# Designing an antibody Fv against a Pseudonocardia cupin

The target is a cupin domain-containing protein from Pseudonocardia sp., possibly a single domain of it. The binding site spans several strands and adjoining loops, mixing histidines and prolines with charged side chains.

Target: SGAASLHVARIAPGGTLGRHPTRQWQLFAVVEGAGWVAGPDDVRQPVEAGRAAVWKPGEEHSAGSDAGMLVVIAQSDLPPI

Starting Fv: VH: QVQLVQSGGGLVKPGGSLRLSCAASGFNISDSYFSWIRQAPGKGLEWVSDIDVVIDQIEYADFVKGRLTISRDNVKNSMYLHMNSLRVEDTAVYYCARWADKSEVWGQGTLVTVSA VL: EIVMTQSPGTLSLSPGETATLSCRASQMVISSMLAWYQQRRGQAPRLLIYGGSKRATDTPDRFRGSGSGTDFILTISRLEPEDFAVYYCQYASGNTVTFGQGTKLEIK

Predicted complex (target, then binder):
Amino acid sequence: SGAASLHVARIAPGGTLGRHPTRQWQLFAVVEGAGWVAGPDDVRQPVEAGRAAVWKPGEEHSAGSDAGMLVVIAQSDLPPI
Amino acid sequence: QVQLVQSGGGLVKPGGSLRLSCAASGFNISDSYFSWIRQAPGKGLEWVSDIDVVIDQIEYADFVKGRLTISRDNVKNSMYLHMNSLRVEDTAVYYCARWADKSEVWGQGTLVTVSA
Amino acid sequence: EIVMTQSPGTLSLSPGETATLSCRASQMVISSMLAWYQQRRGQAPRLLIYGGSKRATDTPDRFRGSGSGTDFILTISRLEPEDFAVYYCQYASGNTVTFGQGTKLEIK
Repeated sequence: SGAASLHVARIAPGGTLGRHPTRQWQLFAVVEGAGWVAGPDDVRQPVEAGRAAVWKPGEEHSAGSDAGMLVVIAQSDLPPI
Repeated sequence: QVQLVQSGGGLVKPGGSLRLSCAASGFNISDSYFSWIRQAPGKGLEWVSDIDVVIDQIEYADFVKGRLTISRDNVKNSMYLHMNSLRVEDTAVYYCARWADKSEVWGQGTLVTVSA
Repeated sequence: EIVMTQSPGTLSLSPGETATLSCRASQMVISSMLAWYQQRRGQAPRLLIYGGSKRATDTPDRFRGSGSGTDFILTISRLEPEDFAVYYCQYASGNTVTFGQGTKLEIK
């Protein structure tokens, strides 16, 4: 929807979130564990608990974790501050 | 080989129900983003629904609200479009599609005909 | 509730010519959410351009997407016989996806 939403996801060890463009601003925040994120250039950047990525509408992105991680995904029509 | 193979169409009367299937091979649906698009005979494309499988976020077009629902089965590696309370104007070829890196994979389409 | 209006409805050209297909949004839209699809007779649609101007995998470089705001253009240079098809623009927002009504590109 056009309203804000909040999702919690656990990425299992060796798991990935498949590459796709976001339709809203997306905050991808790591709560537990560590892994990687990749934006439009498909270059993996490491992330760990306490860190987050922000994706703009239309940006292709993916993520994954060898050891597993717990993430919070927030989506909105408005950019995060 | 990456494919989406569709099934489940046919002829039904108004008010009837159908379940369309979209079976994936060559990739896992569990981390994928899917869409259903329809095309009435001789007409253009019309978005029906999509799903972000990872977070189970589903969006539907207003014209299908409450009558069509999308679901998935990770074990069978398949997506479904559940169609209820069908109307004559729902007559169309229904396509499933999956976003892939810089491209899309499309099923072959399934004809649904709603006629008295 | 954004409406995408394509023009012309039908465009008749010969192989080798350049086609210009227009897609107009009823209000300002985010260019990065604009896509173009090709549909050959009897086939499923195929993504050609996404992100406003990025060519999808296997889209020939003679296909170019451009535009911003409310006006978007698909340009097809050096038309090949297989390019004679119907083309749709598509805009996706957070809760809706809208296609234009299509432009039929037919051989003169």

Nothing here is measured: all structures and effects on binding come from a structure prediction model. Binder residues carry HC (heavy chain) or LC (light chain), and unprefixed residues belong to the target. Numbering is sequential along each chain.

At the start, HC Asp50 and HC Asp101 form salt bridges with Arg23 and Arg19, while HC Trp99 lies against His20, Pro21 and Glu60. Each round mutates the best design so far, called the reference, and is compared with it.

## Round 1: HC D52E, LC M33L/A92L

LC Met33 rests against Arg23, Pro57 and Gly58, while HC Asp52 only grazes His20 and LC Ala92 hardly reaches Arg23. The mutations are expected to enhance affinity, and all three enter the reference.

LC Leu92 packs against Arg23, LC Leu33 covers Pro21 and Gly58, and HC Glu52 brushes Leu17. LC Lys54 gains a salt bridge to Glu60, although HC Asp31 loses its hydrogen bonds. A better light-chain fit may explain the gain, but no mutation can be credited alone.

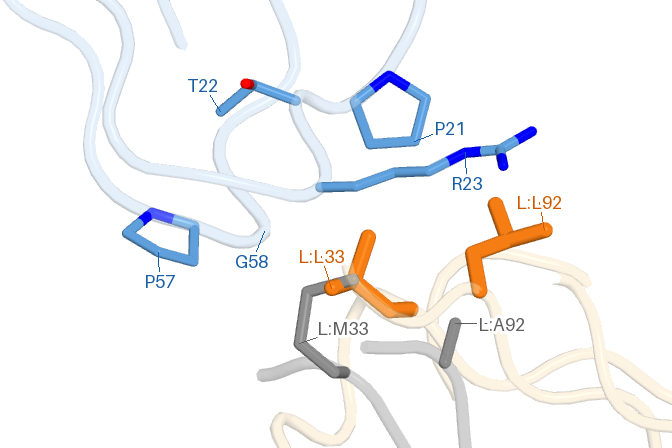
LC M33L/A92L beside Pro21, Arg23, Pro57 and Gly58, with old side chains gray, new ones orange and target residues blue. Each close-up shows one of several predicted models, with close polar atoms joined by dashes; some don't hold up in repeat predictions, and the text doesn't count them.

## Round 2: LC I30L/L33F/Y50H

LC Ile30 contacts Pro57, LC Leu33 sits on Pro21 and Gly58, and the framework residue LC Tyr50 skims Glu60. The variant scores far below the reference and is dropped.

No reliable binding arrangement emerges. Phenylalanine may be too bulky at LC 33, but there are no contacts to check this against.

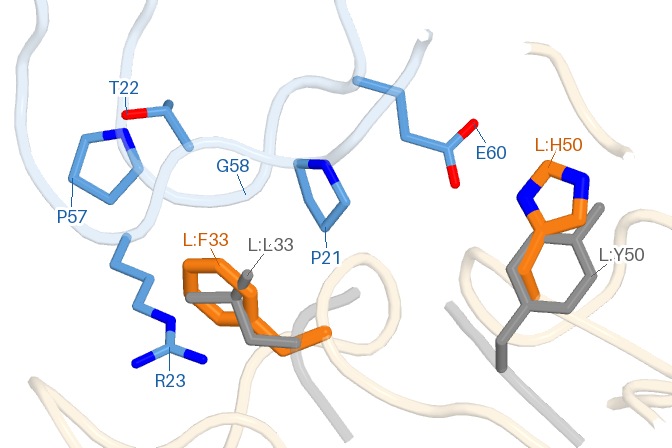
LC L33F/Y50H with Pro21, Pro57, Gly58 and Glu60.

## Round 3: HC Q57N, LC Y50H/S93D

HC Gln57 lies against His7 and hydrogen-bonds to Gln75. LC Tyr50 and LC Ser93 lightly touch Glu60 and Arg23, respectively. Predicted binding is weaker, so the reference stays.

HC Asn57 keeps His7 but, being one carbon shorter, misses Gln75. That loss may outweigh new hydrogen bonds, including one from LC His50 to Glu60. LC Asp93 finds no lasting partner.

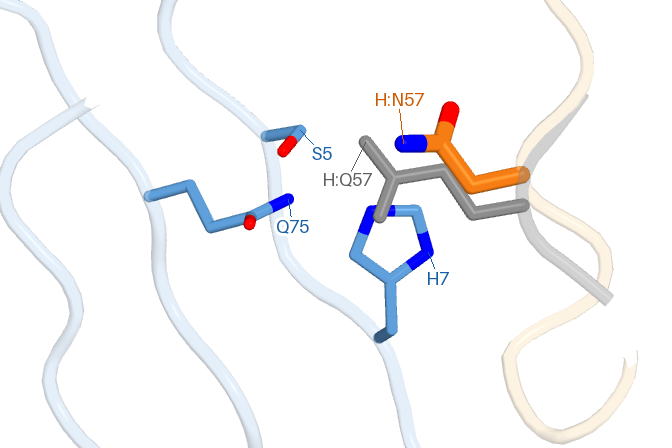
HC Q57N near Ser5, His7 and Gln75.

## Round 4: HC Q57W, LC S32I/N95R

HC Gln57 spans His7 and Gln75, LC Ser32 bonds to the Gly58 backbone, and LC Asn95 grazes Arg23. The set is predicted to be about neutral and is not kept.

HC Trp57 covers His7, Ile73 and Gln75, LC Ile32 meets Pro57 and Gly58, and the LC Arg95 backbone bonds to Arg23. The added packing perhaps just offsets the lost hydrogen bonds to Gln75 and Gly58.

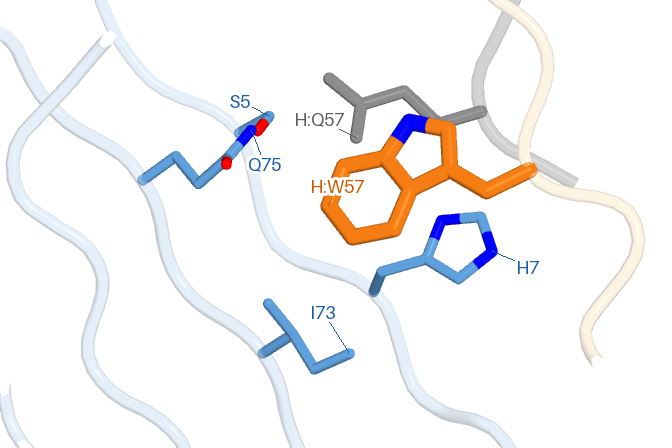
HC Q57W beside His7, Ile73 and Gln75.

## Round 5: HC K102R, LC L92A/N95Y

HC Lys102 has no stable contact, LC Leu92 leans on Arg23, and LC Asn95 just reaches the same arginine. The predicted effect is positive, making this the new reference.

The HC Arg102 backbone bonds to Glu60, LC Tyr95 packs against Ala3, and HC Asp31 recovers its bonds to Thr16 and Gly18. Any of these could contribute. The restored LC Ala92 still contacts Arg23, suggesting that leucine's bulk is unnecessary there.

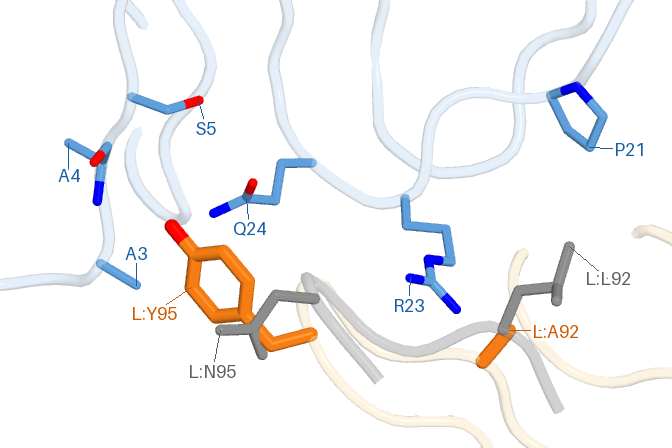
LC L92A/N95Y with Ala3, Pro21, Arg23 and Gln24.

## Round 6: HC I55V, LC Y50S/Y95W

HC Ile55 rests on His7 and LC Tyr95 on Ala3, while LC Tyr50 skims Glu60. These mutations are expected to reduce affinity sharply and are discarded.

HC Val55 only brushes His7, Ala9 and Ile73, LC Ser50 has no steady partner, and LC Trp95 shifts to Gln24. HC Trp99 also loses its bond to Glu60. The two smaller side chains plausibly loosen the fit on both chains.

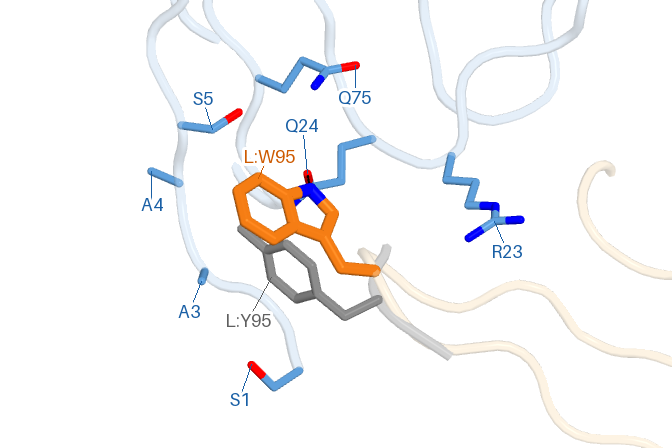
LC Y95W among Ala3, Arg23 and Gln24.

## Round 7: HC I55Y/W99I, LC L33E

HC Ile55 contacts His7, and LC Leu33 now lies on Arg23 and Pro57. HC Trp99 covers His20 and Pro21 and hydrogen-bonds to Glu60. Predicted binding is much weaker, and the reference holds.

The Fv cannot be placed with confidence, so the cause is uncertain. Removing the broad indole ring and putting a charge at a packing position are both candidates.

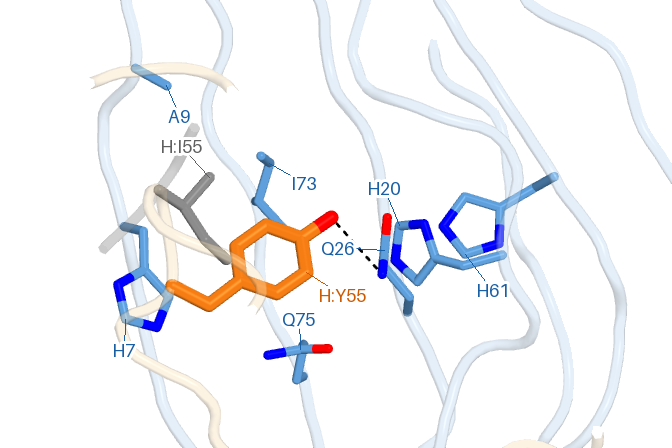
HC I55Y with His7, Ala9, His20 and Ile73.

## Round 8: HC Q57K/W99D, LC Y95K

The outgoing residues are HC Gln57 on His7 and Gln75, HC Trp99 on His20, Pro21 and Glu60, and LC Tyr95 on Ala3. The combination is predicted to be harmful and is not adopted.

HC Lys57 bonds to both Gln24 and Gln75, while LC Lys95 merely grazes Arg23. HC Asp99 bonds to His20 but gives up Pro21 and Glu60, probably because a small acid cannot cover the same surface as tryptophan.

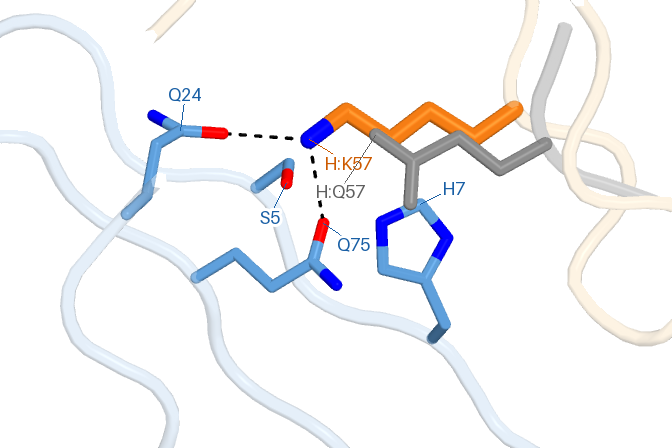
HC Q57K near His7, Gln24 and Gln75.

## Round 9: HC V53P/Q57K, LC I30L

HC Val53 makes no consistent contact, HC Gln57 engages His7 and Gln75, and LC Ile30 touches Pro57. This variant scores above the reference and replaces it.

HC Pro53 packs against His20, while HC Glu52 leaves that histidine to bond with Gln75. The long HC Lys57 donates hydrogen bonds to Gln24 and Gln75, and LC Leu30 keeps Pro57. The gain seems to lie in the rearranged CDR-H2 contacts, though the mutations are not tested separately.

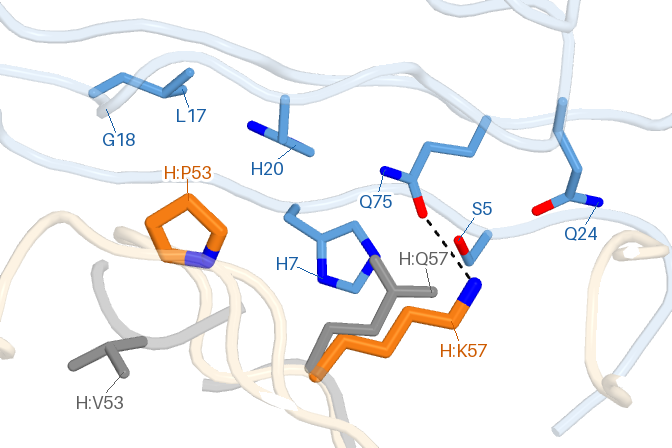
HC V53P/Q57K with His7, His20, Gln24 and Gln75.

## Round 10: HC D50T, LC S32K/G94D

Arg23 is held by a salt bridge from HC Asp50 and a backbone hydrogen bond from LC Gly94. LC Ser32 bonds to the Pro57 backbone. The predicted effect is strongly negative, and nothing carries forward.

The model gives no trustworthy complex. One possible cause is disruption around Arg23, since threonine lacks the countercharge and aspartate allows fewer backbone shapes than glycine.

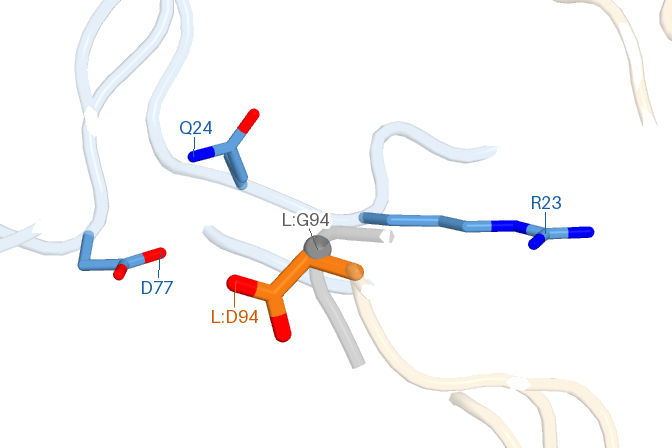
LC G94D beside Arg23, Gln24 and Asp77.

## Round 11: HC W99I/A100N/D101N

HC Trp99 covers His20, Pro21 and Glu60, and HC Ala100 grazes Glu60. HC Asp101 pairs with Arg19 but lies near the like charges of Asp42 and Glu60. The redesigned loop scores below the reference, which stays.

HC Ile99 retains only Pro21, HC Asn100 meets Arg19, and HC Asn101 moves to Pro21 and bonds to Glu60. Relieving the repulsion apparently does not repay the lost salt bridge and aromatic packing.

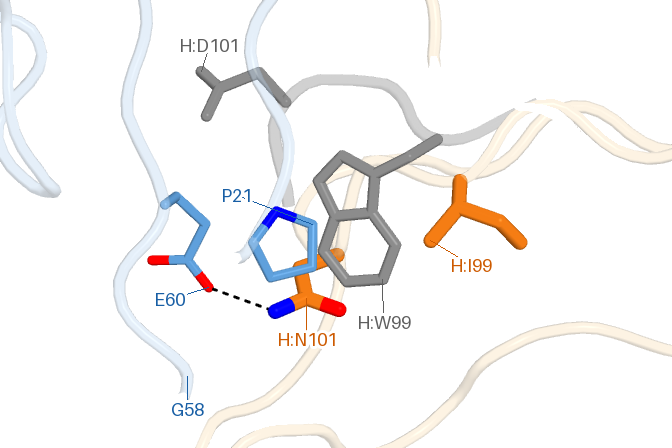
HC W99I/D101N near Pro21, Gly58 and Glu60, with the old binder overlaid on the new pose.

## Round 12: HC K57E/D101N, LC Y95N

HC Lys57 bonds to Gln24 and Gln75, and HC Asp101 pairs with Arg19. LC Tyr95 now only skims Ser1, Gly2 and Arg23. A large drop in affinity is expected, so the set is rejected.

HC Glu57 trades both glutamines for a bond to His7, HC Asn101 scarcely reaches Arg19, and LC Asn95 has no stable contact. Losing polar anchors in two heavy-chain loops is the likely cost.

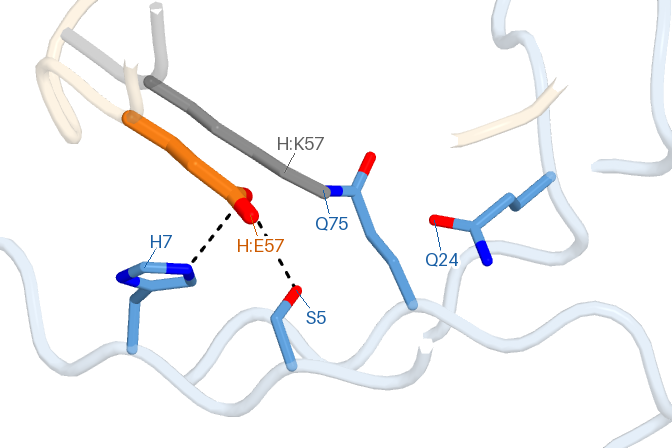
HC K57E with His7, Gln24 and Gln75.

## Round 13: HC K57Q, LC L33M/Y95N

All three mutations restore starting residues. They remove HC Lys57 from Gln24 and Gln75, LC Leu33 from Arg23 and Pro57, and LC Tyr95 from its glancing contacts. Predicted binding is far weaker, and the reference is retained.

HC Gln57 engages only His7, LC Met33 adds Gly58, and LC Asn95 brushes Ser1 and Arg23. LC Ala92 stops packing against Arg23. The missing bonds to the glutamines may matter, but the contacts hardly explain so large a drop.

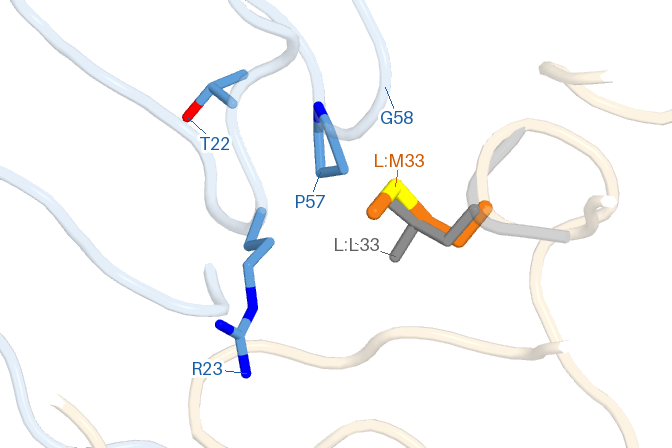
LC L33M beside Thr22, Arg23, Pro57 and Gly58.

## Round 14: HC D101S, LC Y50R/S93N

HC Asp101 forms the Arg19 salt bridge, LC Tyr50 grazes Glu60, and the LC Ser93 backbone bonds to Arg23. The mutations are predicted to be very harmful and are left out.

HC Ser101 turns to Pro21 and Glu60, while HC Trp99 loses His20 and Glu60. LC Arg50 only brushes Pro21, and LC Asn93 preserves the backbone bond. Without its Arg19 pairing, CDR-H3 appears to settle less favorably.

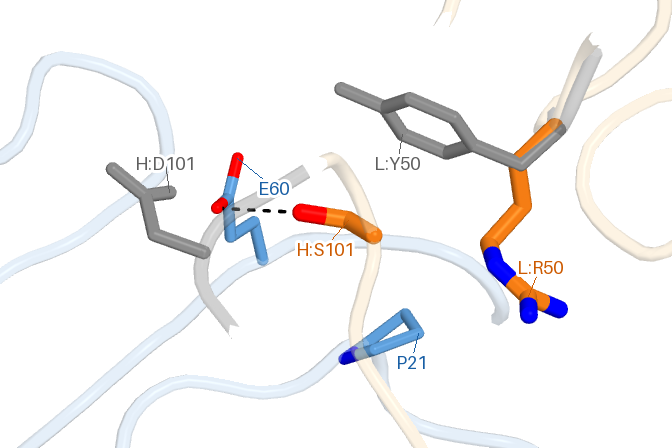
HC D101S and LC Y50R near Pro21 and Glu60, with the old binder superimposed on the new pose.

## Round 15: HC E52Y/D101N, LC Y95N

HC Glu52 bonds to Gln75, HC Asp101 pairs with Arg19, and LC Tyr95 skims Ser1, Gly2 and Arg23. The result scores far below the reference and is set aside.

HC Tyr52 makes only faint contact with Arg23 and Gln75, as does HC Asn101 with Arg19, and LC Asn95 has no steady partner. Asparagine resembles aspartate in shape, which suggests that the hold on Arg19 depends on charge.

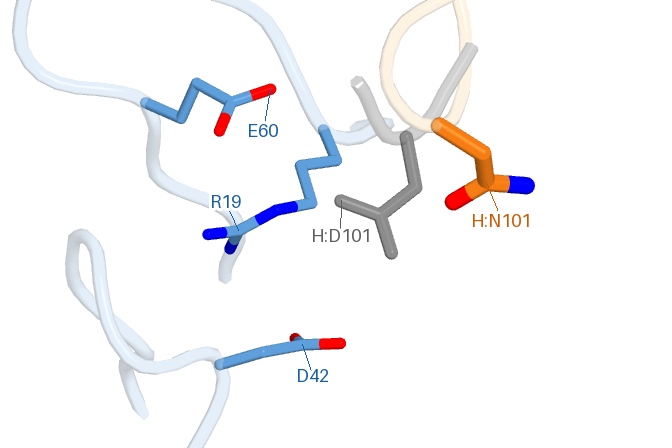
HC D101N among Arg19, Asp42 and Glu60.

## Round 16: HC P53R/I55N, LC S93K

HC Pro53 sits on His20, HC Ile55 sits on His7, and LC Ser93 bonds to Arg23 through its backbone. The predicted effect is large and negative, leaving the reference unchanged.

HC Arg53 bonds to His61 and the Gly18 backbone, HC Asn55 bonds to the Val8 backbone, and LC Lys93 pairs with Asp77. However, HC Glu52 and HC Lys57 lose their bonds to the target's glutamines, which may be worth more than the new contacts.

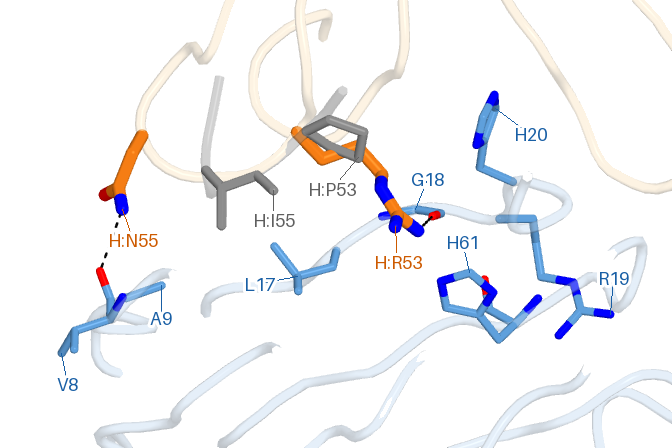
HC P53R/I55N with Val8, Gly18, His20 and His61.

## Round 17: HC A100H/D101Q, LC A92Q

HC Ala100 lightly touches Glu60, HC Asp101 pairs with Arg19, and LC Ala92 lies against Arg23. The changes are expected to reduce affinity greatly and are not kept.

HC His100 grazes Arg19, HC Gln101 shifts to Pro21 and Glu60, and LC Gln92 bonds to Arg23. HC Arg102 gains a salt bridge with Glu60 but approaches the like charge of Arg19. The likely costs are the lost Arg19 pairing and the departure of HC Tyr33 and HC Trp99 from His20.

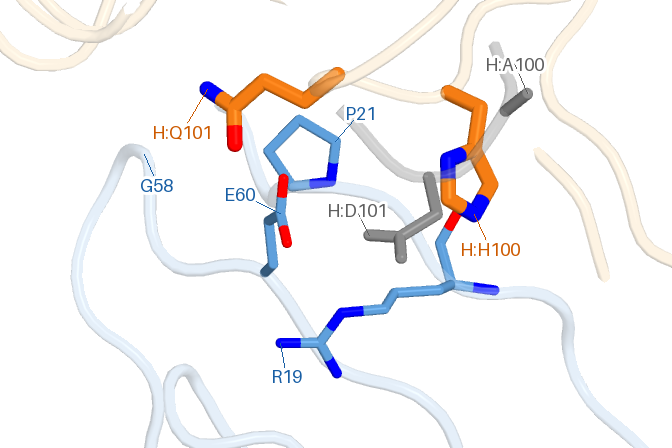
HC A100H/D101Q near Arg19, Pro21 and Glu60, with the old binder laid over the new pose.

## Round 18: HC D31H/P53L, LC L33D

HC Asp31 bonds to Thr16 and Gly18, HC Pro53 contacts His20, and LC Leu33 rests on Arg23 and Pro57. Predicted binding is much weaker, so the reference stands.

No dependable complex is available to explain this. An aspartate at LC 33 may be costly to bury, but either heavy-chain mutation could also be responsible.

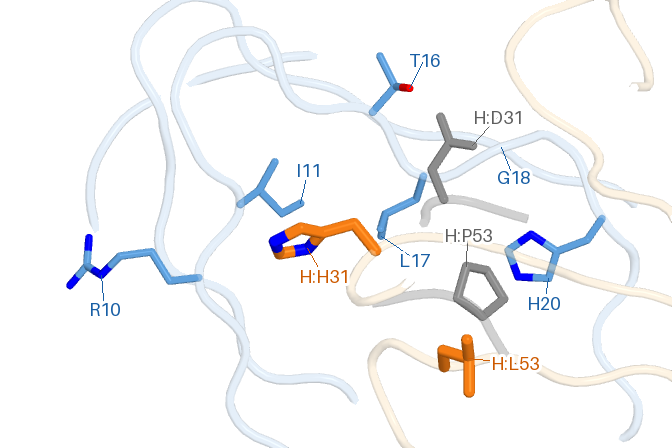
HC D31H/P53L beside Thr16, Leu17, Gly18 and His20.

## The final design and what the target favors

The best design comes from round 9 and scores far above the start, with a moderately confident predicted interface. It carries HC D52E/V53P/Q57K/K102R and LC I30L/M33L/N95Y.

Final Fv: VH: QVQLVQSGGGLVKPGGSLRLSCAASGFNISDSYFSWIRQAPGKGLEWVSDIEPVIDKIEYADFVKGRLTISRDNVKNSMYLHMNSLRVEDTAVYYCARWADRSEVWGQGTLVTVSA VL: EIVMTQSPGTLSLSPGETATLSCRASQMVLSSLLAWYQQRRGQAPRLLIYGGSKRATDTPDRFRGSGSGTDFILTISRLEPEDFAVYYCQYASGYTVTFGQGTKLEIK

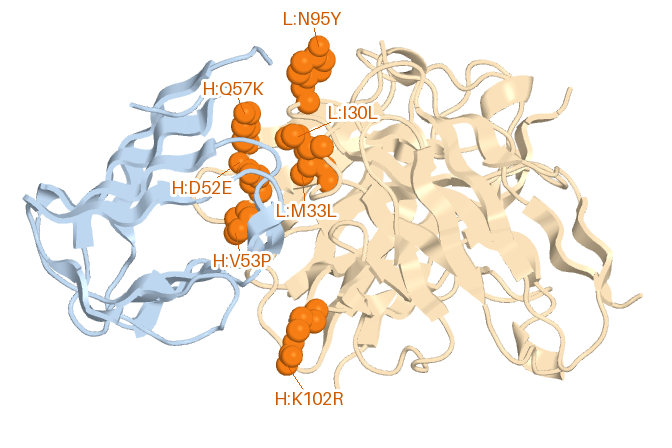
The final complex, with the target pale blue, the binder pale orange and side chains that differ from the start as orange spheres.

Because mutations always come in groups, preferences at single positions are inferences. The predictions favor an acid facing each arginine in the site: HC Asp50 for Arg23 and HC Asp101 for Arg19. Around His20 and Pro21 they favor ring packing, supplied by HC Tyr33, HC Pro53 and HC Trp99. Long polar side chains at HC Glu52 and HC Lys57 suit the patch formed by Gln24 and Gln75, while HC Asp31 hydrogen-bonds to Thr16 and Gly18.

Aliphatic residues complete the modelled interface, with HC Val54 on Leu17, HC Ile55 on His7, and LC Leu30 and LC Leu33 on Pro57. Tyrosine also appears preferable at LC 95, although its light contacts do not show why.

The predictions disfavor sets that neutralize HC Asp50 or HC Asp101, shrink HC Trp99, replace HC Ile55, or put an acid or phenylalanine at LC 33. They also argue against adding new contacts at the expense of the Arg19 salt bridge or the hydrogen bonds to Gln24 and Gln75.